Scientist: The target is a thioredoxin fold domain-containing protein from Gammaproteobacteria: PKADRIVFAPANPKYTVTVFTDVECGYCRKLHSEIGELNKQGIAVEYLAFPRMGLGSHDHKEMIAVWCAADRKQALTAAKSGQPVNAKDCKNPVSMEYTLGQRLGVNGTPAIFAPDGTQLGGYLPPAQLREALEKRAVTTAGGSR

The starting minibinder is: MNAKELEEFIEFARSEGGKGSPNLTPEEQVEMLEEFMEWRVRKKTEGMSPEEKRRVREEMEREYERSKRKILQ

Co-folded model of the target and the binder:
């Protein structure tokens, strides 16, 4: 498994997006509540950590506990539902992911990135996210631009 | 040319994941960005002449300087 990210995917995804997320963020929680619908539409979601309050903050510590949990998918879902997550500290990528998010211009969450690395923006409902991905796939496949 | 920094970051993070302290100081964040930049330079310049490598590195260093200053503020 990929220790650097937490993945929610259908069996044969058509698209994979990368989402910088904070477990305390309301729109991050909304997106996660819709993860089943995203997966039904062929969209895999790979989460990277972005504790908005900064390194050392409460959300940073929560996200460490999530990334260090034995079942990180279950832990992430629990944390986004407001449930405490109890895991021992461990070597984890949270600080690195936050720092690179800052480098990439992430200044709010969720921050959604297309497979080619282009930021699609903040929260989008599943239908709009699918549409954005479809438009990008056509433009890329056409090779005109 | 700016298309794939996130994809490269994901690849770099996979190879370097779990490496650092959970609480990076600003200086350690800058060091991590420098390591990522160096990794990118090596990948981008594979097979180039030393002069071309230097030019690519200098361009990328300029690009990353802004990020490093913000972190150290």
């Amino acid at each position: 498994p990929k220790a650097d990210r937490i993945v929610f995917a259908p069996a044969n995804p058509k698209y994979t997006v990368t989402v910088f997320t904070d477990v305390e963020c309301g729109y991050c929680r909304k997106l996660h509540s819709e993860i089943g619908e995203l997966n039904k539409q062929g969209i895999a979601v790979e989460y990277l950590a972005f504790p908005r309050m900064g390194l050392g903050s409460h959300d940073h510590k929560e996200m460490i506990a999530v990334w260090c949990a034995a079942d990180r998918k279950q832990a992430l879902t629990a944390a986004k539902s407001g449930q405490p997550v109890n895991a021992k500290d461990c070597k984890n990528p949270v600080s690195m992911e936050y720092t690179l998010g800052q480098r990439l211009g992430v200044n709010g969450t969720p921050a959604i990135f297309a497979p080619d690395g282009t930021q699609l923006g903040g929260y989008l409902p599943p239908a709009q996210l699918r549409e954005a991905l479809e438009k990008r796939a056509v433009t890329t496949a056409g090779g005109s631009r | 040319m700016n298309a794939k920094e996130l994809e490269e970051f994901i690849e770099f993070a996979r190879s370097e994941g779990g490496k650092g302290s959970p609480n990076l100081t600003p200086e350690e964040q800058v060091e991590m960005l420098e390591e990522f930049m160096e990794w990118r330079v090596r990948k981008k310049t594979e097979g180039m002449s030393p002069e071309e490598k230097r030019r690519v590195r200098e361009e990328m260093e300029r690009e990353y300087e802004r990020s490093k200053r913000k972190i150290l503020q």

How does it sit?

Colleague: Nothing here is measured in a lab; both the structures and the effects of edits are computed. The binder's first two helices cover the target's Met96, Thr99, Leu100 and Leu104, and all three helices reach target Arg103. A loop after helix 1 lies beside target Ser95.

Scientist: Take Ile10Ala/Met32Phe/Ser67Leu, one edit per helix. Ile10 touches target Arg5, Met32 covers target Met96 and Thr99, and Ser67 hydrogen-bonds to target Arg103. Does this give better predicted affinity than our baseline, the starting design?

Colleague: No, far poorer, with no reliable pose. The ring may crowd the target helix, and leucine cannot make serine's side-chain hydrogen bond, but the effects aren't separable.

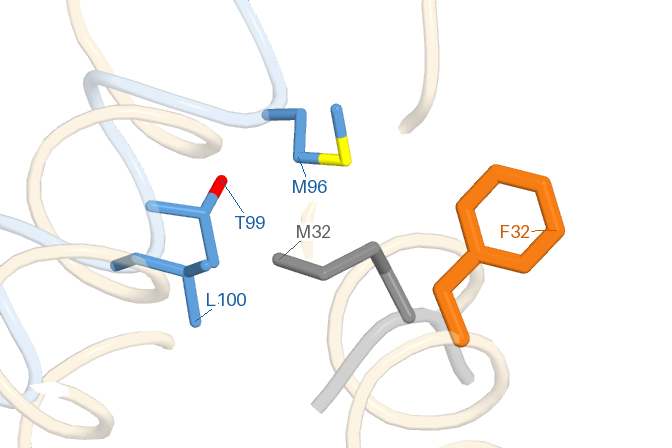
Met32Phe is overlaid on the earlier pose, with the old side chain gray, the new one orange, and target Met96, Thr99 and Leu100 blue. These views use one predicted model apiece and draw its polar contacts as dashes; some don't hold up in repeat predictions, and the text doesn't count them.

Scientist: In Phe9His/Asn23Gln, helix 1's Phe9 starts against target Met96, Glu97 and Leu100, while loop residue Asn23 grazes target Gly56 and His60. What is the net effect on binding?

Colleague: A large predicted loss, and the placement becomes uncertain. Polar histidine may suit that mostly greasy patch poorly, though Gln23 could contribute.

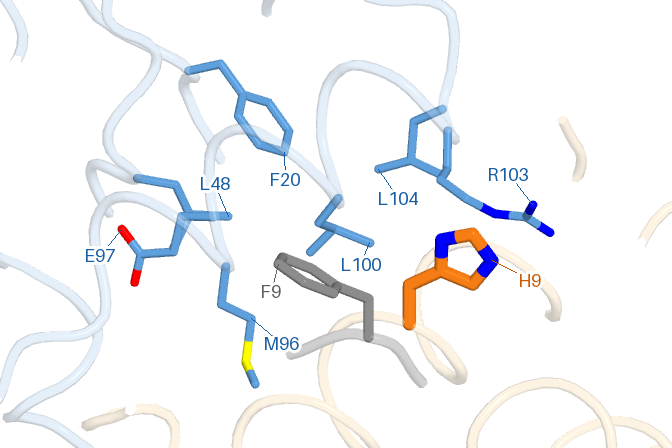
Phe9His is shown with target Met96, Glu97 and Leu100.

Scientist: Would Glu5Ile/Pro22Asn be preferred over the baseline? Glu5, in helix 1, forms a salt bridge with target Arg103 and touches target Leu104. In the loop, Pro22's backbone hydrogen-bonds to target His60.

Colleague: No, the baseline is predicted to bind better. There is no dependable pose, but removing a charge pair or loosening the loop could be responsible.

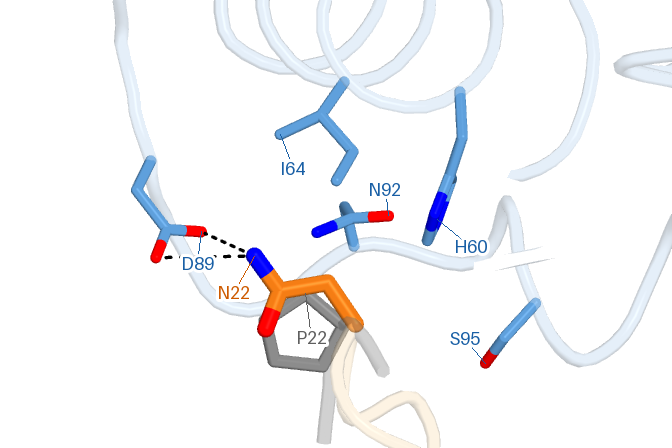
Pro22Asn is shown with target His60, Asp89 and Ser95.

Scientist: Met1Asn/Lys19Tyr changes the N-terminus and the loop, where neither old residue keeps a target contact. Does it improve affinity?

Colleague: Yes, predicted affinity improves, and this becomes the baseline. Tyr19 rests on target Met96, while Asn1 brushes target Asp116. Binder Asn2 gains a hydrogen bond to target Gly117's backbone, and binder Leu6 reaches target Leu100. An aromatic ring against methionine plausibly helps, although neither edit is isolated.

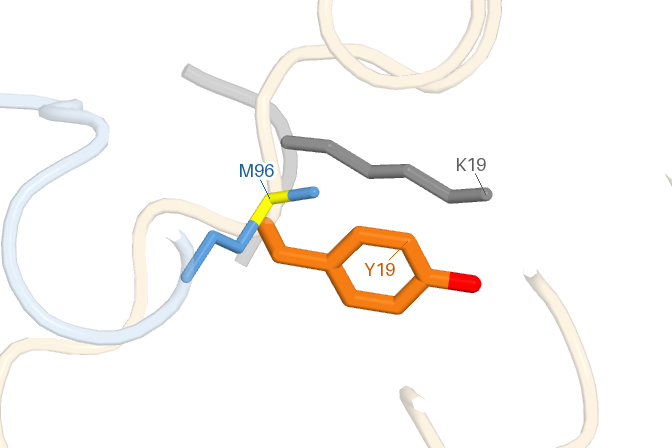
Lys19Tyr is shown with target Met96.

Scientist: Consider Ile10Val/Tyr19Phe/Tyr64Phe. Ile10 meets target Asp4 and Arg5, Tyr19 meets target Met96, and helix 3's Tyr64 meets target Arg103. What is the net effect?

Colleague: A predicted loss in binding, without a trustworthy pose. The candidate sheds only a methyl group and two hydroxyls, and the contacts don't say which matters.

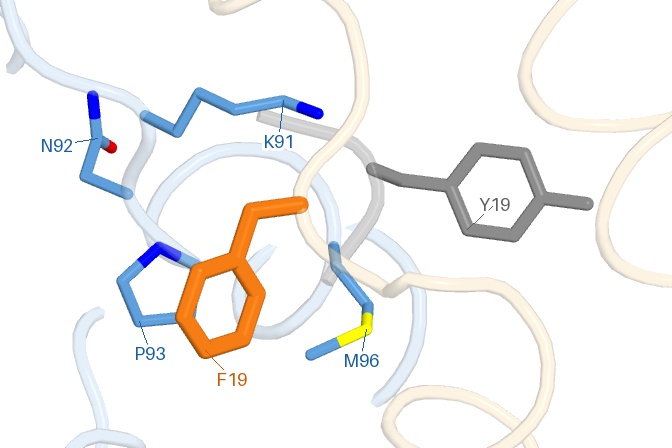
Tyr19Phe is shown with target Lys91, Asn92, Pro93 and Met96.

Scientist: Would Glu5Ile/Gly20Trp engage the target better? Glu5 pairs with target Arg103, and the loop's Gly20 skims target Cys90, Lys91 and Asn92.

Colleague: No, modelled binding favors the baseline, and the candidate has no settled pose. Both candidates with Ile5 lose, which casts suspicion on it, but tryptophan might also strain a turn that glycine allows.

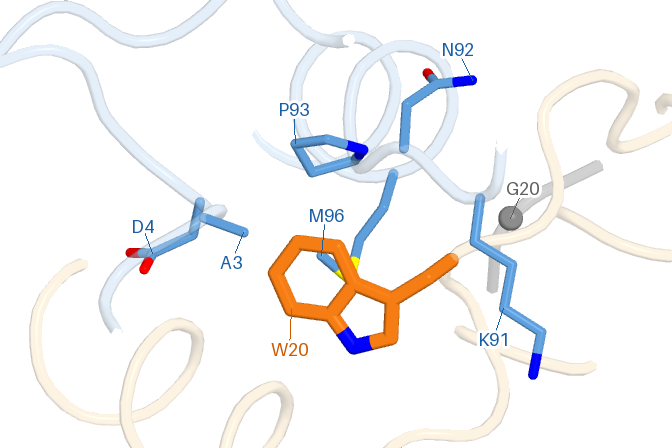
Gly20Trp is shown with target Lys91, Asn92, Pro93 and Met96.

Scientist: In Gly18Glu/Gln29Leu, loop residue Gly18 starts just touching target Met96. Helix 2's Gln29 touches target Leu55 and hydrogen-bonds to target Thr99 and Gln102. Is affinity better?

Colleague: No, predicted affinity is about equal, so the baseline stays. Glu18 meets target Lys91, and Leu29 lies against target Ser95 and Met96. Gln29's hydrogen bonds go, and binder Met32 loses target Thr99, so gains and losses may cancel.

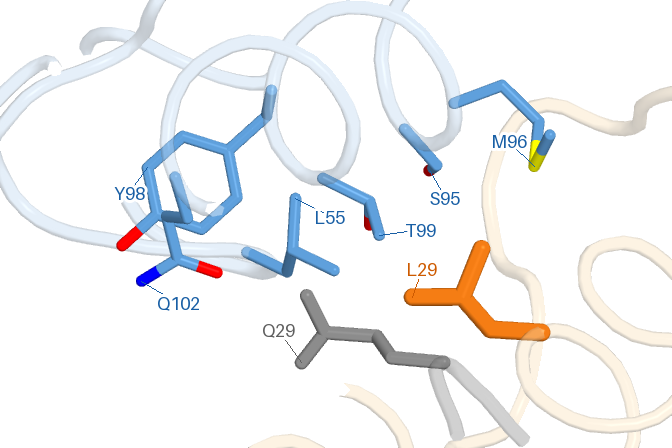
Gln29Leu is shown with target Leu55, Ser95, Met96, Thr99 and Gln102.

Scientist: What is the net effect of Ile10Val/Tyr64Phe, keeping Tyr19? Again, Ile10 touches target Asp4 and Arg5, and Tyr64 touches target Arg103.

Colleague: A loss in computed binding, with placement unresolved. So the earlier triple edit doesn't need Phe19 to explain its loss. Either valine's weaker helix preference or the missing Tyr64 hydroxyl could matter.

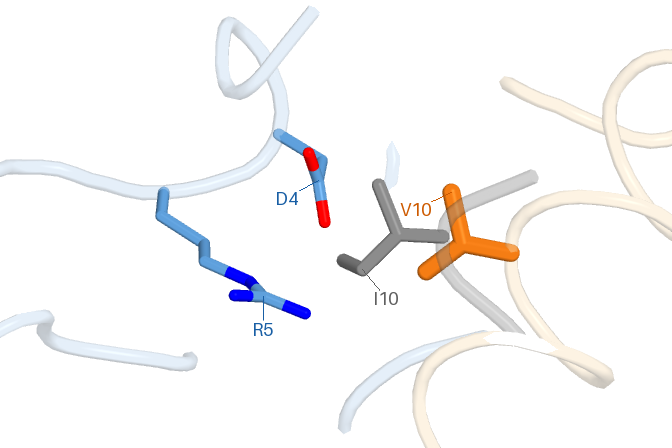
Ile10Val is shown with target Asp4 and Arg5.

Scientist: Would Gly20Thr/Leu24Gln be preferred? Both are loop positions, with Gly20 grazing target Cys90 through Asn92 and Leu24 resting on target Ser95.

Colleague: No, neither design is predicted to bind better, and the baseline stands. Both new residues hydrogen-bond to target Ser95, and binder Tyr19 reaches target Lys91. The new bonds may merely replace bonds to water.

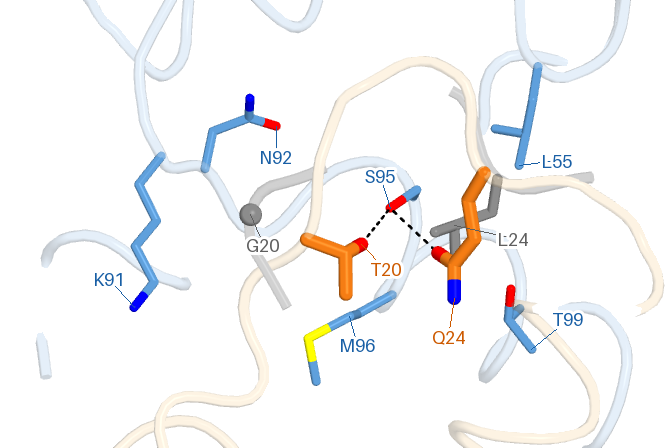
Gly20Thr/Leu24Gln is shown with target Lys91, Asn92 and Ser95.

Scientist: Now Phe9Ala/Leu24Ile/Glu63Phe. Phe9 covers target Met96, Glu97 and Leu100, and Leu24 touches target Ser95. Helix 3's Glu63 holds target Arg103 by a salt bridge and a backbone hydrogen bond. Does affinity improve?

Colleague: Yes, in the prediction, and all three edits enter the baseline. Ala9 keeps only target Leu100, while Ile24 moves to target Leu55. Phe63 retains the backbone bond and lies against target Arg103, and binder Pro22 gains a backbone bond with target Gly56. Aromatic packing on arginine may offset the lost salt bridge, but no single edit can take credit.

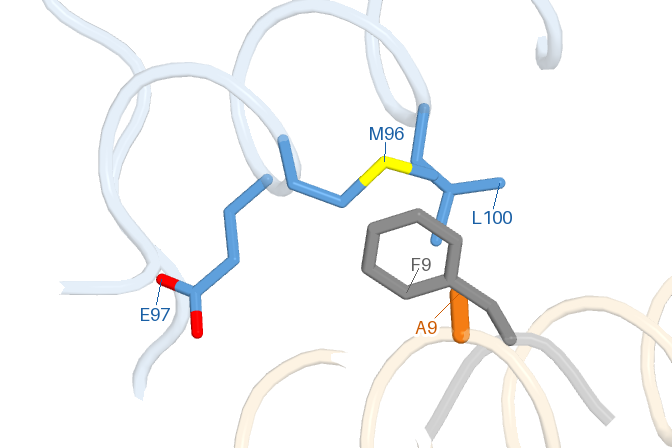
Phe9Ala is shown with target Met96, Glu97 and Leu100.

Scientist: What does Asn1Met/Glu5Asp/Ala13Tyr do to binding overall? Asn1 brushes target Asp116, Glu5 pairs with target Arg103, and helix 1's Ala13 lightly touches target Ala3 and Pro93.

Colleague: It brings a large predicted loss and no credible pose. Aspartate keeps the charge but shortens the reach, and tyrosine may not fit in alanine's space.

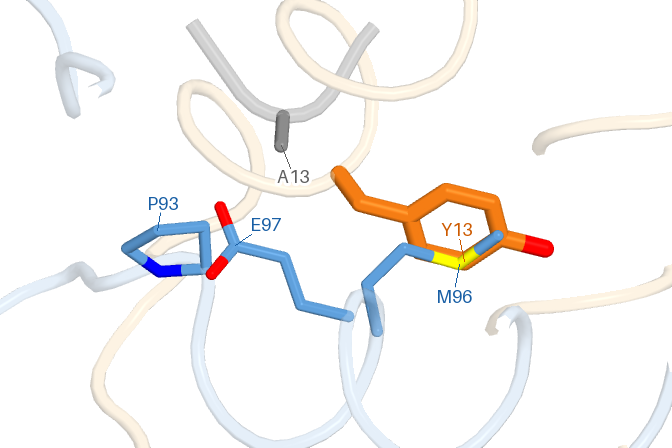
Ala13Tyr is overlaid on the earlier pose, with target Pro93, Met96 and Glu97.

Scientist: Would Ser15Trp/Phe63Leu be preferred? Ser15, in helix 1, just reaches target Lys2, and Phe63 lies against target Arg103.

Colleague: No, the baseline is expected to bind far better. With the pose uncertain, I can only infer that leucine misses the ring's attraction to arginine, or that tryptophan is too bulky at the rim.

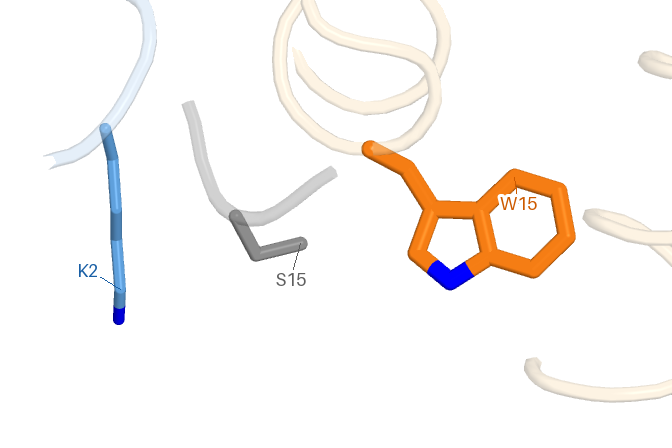
Ser15Trp is overlaid on the earlier pose, with target Lys2.

Scientist: Consider Tyr19Gln/Leu33Ser/Tyr64Gln. Tyr19 now only skims target Asn92 and Ser95, helix 2's Leu33 has no lasting target contact, and Tyr64 touches target Arg103. Is affinity better?

Colleague: No, predicted affinity is far poorer, with no clear placement. Swapping two rings and a leucine for polar side chains may weaken both the interface and the binder's own packing.

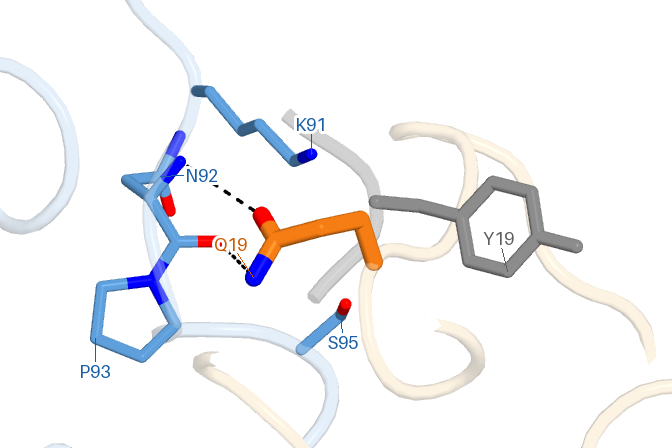
Tyr19Gln is shown with target Lys91, Asn92, Pro93 and Ser95.

Scientist: Phe12Asn/Gln29Met/Ile71Phe alters each helix. Phe12 covers target Met96, Gln29 bonds to target Thr99 and Gln102, and Ile71 grazes target Thr99. What is the net effect?

Colleague: A large loss in modelled binding, and no reliable pose. Uncovering target Met96 is a plausible cost, as is added bulk at binder position 71. Losing Gln29's bonds seems insufficient, since the Leu29 candidate tolerates that.

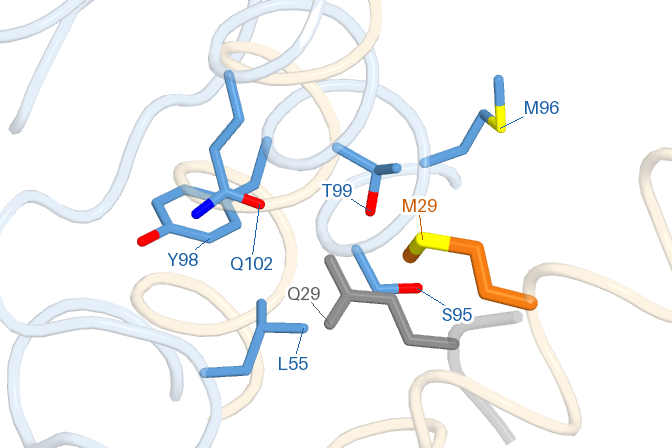
Gln29Met is overlaid on the earlier pose, with target Leu55, Thr99 and Gln102.

Scientist: Would Ala9Tyr/Ile10Ala/Ile24Leu be preferred? The old residues touch the target's Leu100, Leu48 and Leu55, respectively.

Colleague: Yes, it is predicted to bind better and becomes the baseline. Tyr9 spans target Asp4, Met96, Glu97 and Leu100, hydrogen-bonding to that glutamate. Ala10 only brushes target Asp4 and Arg5, while Leu24 keeps target Leu55. Tyrosine seems suited to a greasy patch with an acidic edge, and a smaller neighbor may give it room.

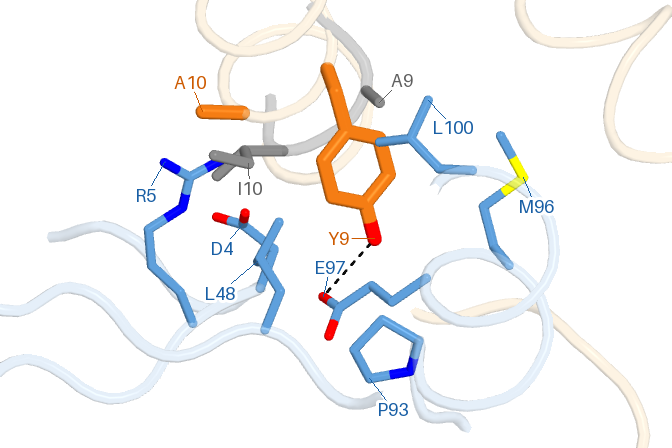
Ala9Tyr/Ile10Ala is shown with target Asp4, Arg5, Met96, Glu97 and Leu100.

Scientist: Does Glu5Asp/Tyr64Phe improve affinity? Glu5 touches target Leu100 and pairs with target Arg103, which Tyr64 also touches.

Colleague: No, computed affinity is far poorer, and the pose is unresolved. Both edits appear in earlier losing candidates, suggesting that glutamate's length, tyrosine's hydroxyl or both matter.

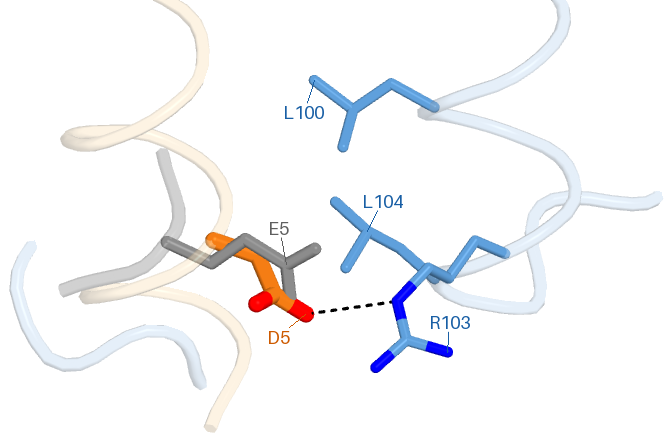
Glu5Asp is shown with target Leu100, Arg103 and Leu104.

Scientist: What is the net effect of Glu5Ser/Ala10Val? Glu5 has those same contacts, and Ala10 grazes target Asp4 and Arg5.

Colleague: A large predicted loss in binding, without a dependable pose. Serine gives up reach and charge, and both replacements favor helices less, so helix 1 may suffer.

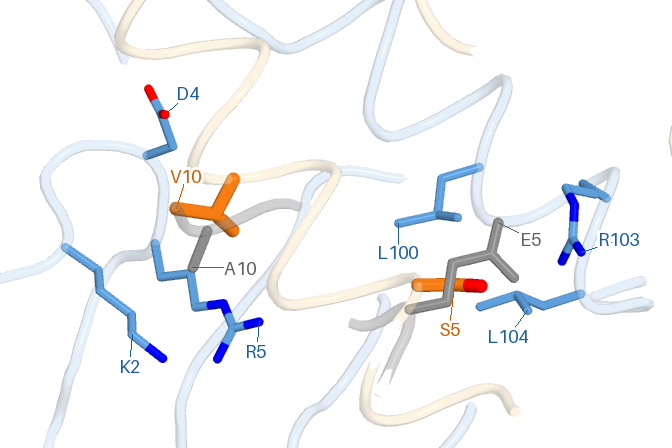
Glu5Ser/Ala10Val is shown with target Asp4, Arg5, Leu100 and Arg103.

Scientist: Would Tyr19Phe/Ser21Thr be preferred? In the loop, Tyr19 now rests on target Pro93 and Met96, and Ser21's backbone hydrogen-bonds to target Ser95.

Colleague: Yes, it is predicted to bind better, and both edits are kept. The pose shifts. Phe19 nestles among target Ala3, Asp4, Lys91, Asn92, Pro93 and Met96, and Thr21 bonds backbone to backbone with target Lys91. Dropping the hydroxyl may let the ring settle more closely, though threonine could also reshape the loop. Binder Glu5 loses its salt bridge and meets target Leu104, so this pose doesn't need that charge pair.

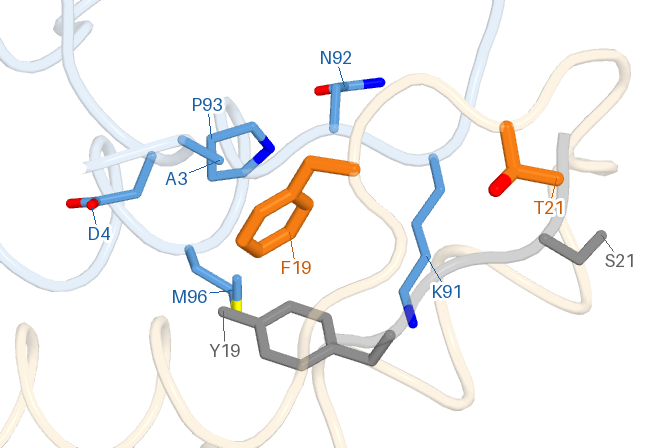
Tyr19Phe/Ser21Thr is shown with the old binder overlaid on the new pose, beside target Asp4, Lys91, Pro93 and Met96.

Scientist: Which design is best overall?

Colleague: That candidate: NNAKELEEYAEFARSEGGFGTPNLTPEEQVEMLEEFMEWRVRKKTEGMSPEEKRRVREEMERFYERSKRKILQ

It carries Met1Asn/Phe9Tyr/Ile10Ala/Lys19Phe/Ser21Thr/Glu63Phe relative to the start. Its predicted binding is far better, and its interface is confidently modelled.

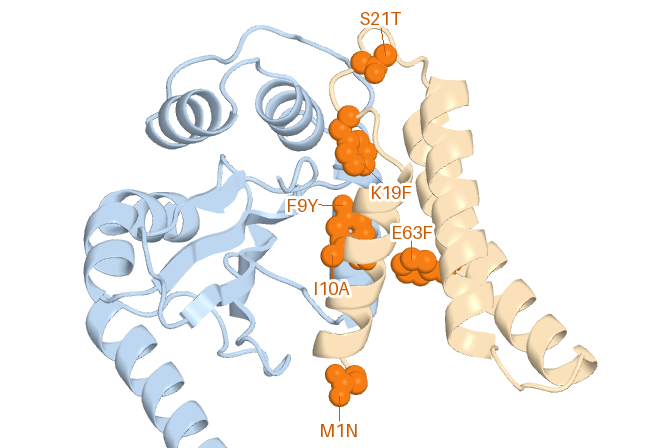
The final complex has the target in pale blue and the binder in pale orange, with side chains that differ from the start as orange spheres.

Scientist: What does this target want from a binder?

Colleague: The predictions favor aromatic and hydrophobic cover around target Met96, supplied by binder Tyr9, Phe12, Phe19, Met32, Leu33 and Phe36. Tyr9 also bonds to target Glu97, with a small alanine next to it in helix 1. Binder Leu6 covers target Phe20, Leu104 and Phe113, while the binder's loop makes backbone bonds with target Asp89 and Lys91. At target Arg103, they favor binder Phe63's ring alongside a salt bridge from binder Glu59.

They also favor keeping binder Glu5 and Tyr64, and avoiding valine at position 10, histidine at 9, and polar amides in place of the rings at 12 and 19. Candidates adding bulky rings at binder positions 13, 15, 20, 32 or 71 also lose. Because the edits come in groups, these are patterns across candidates rather than proof about any one residue.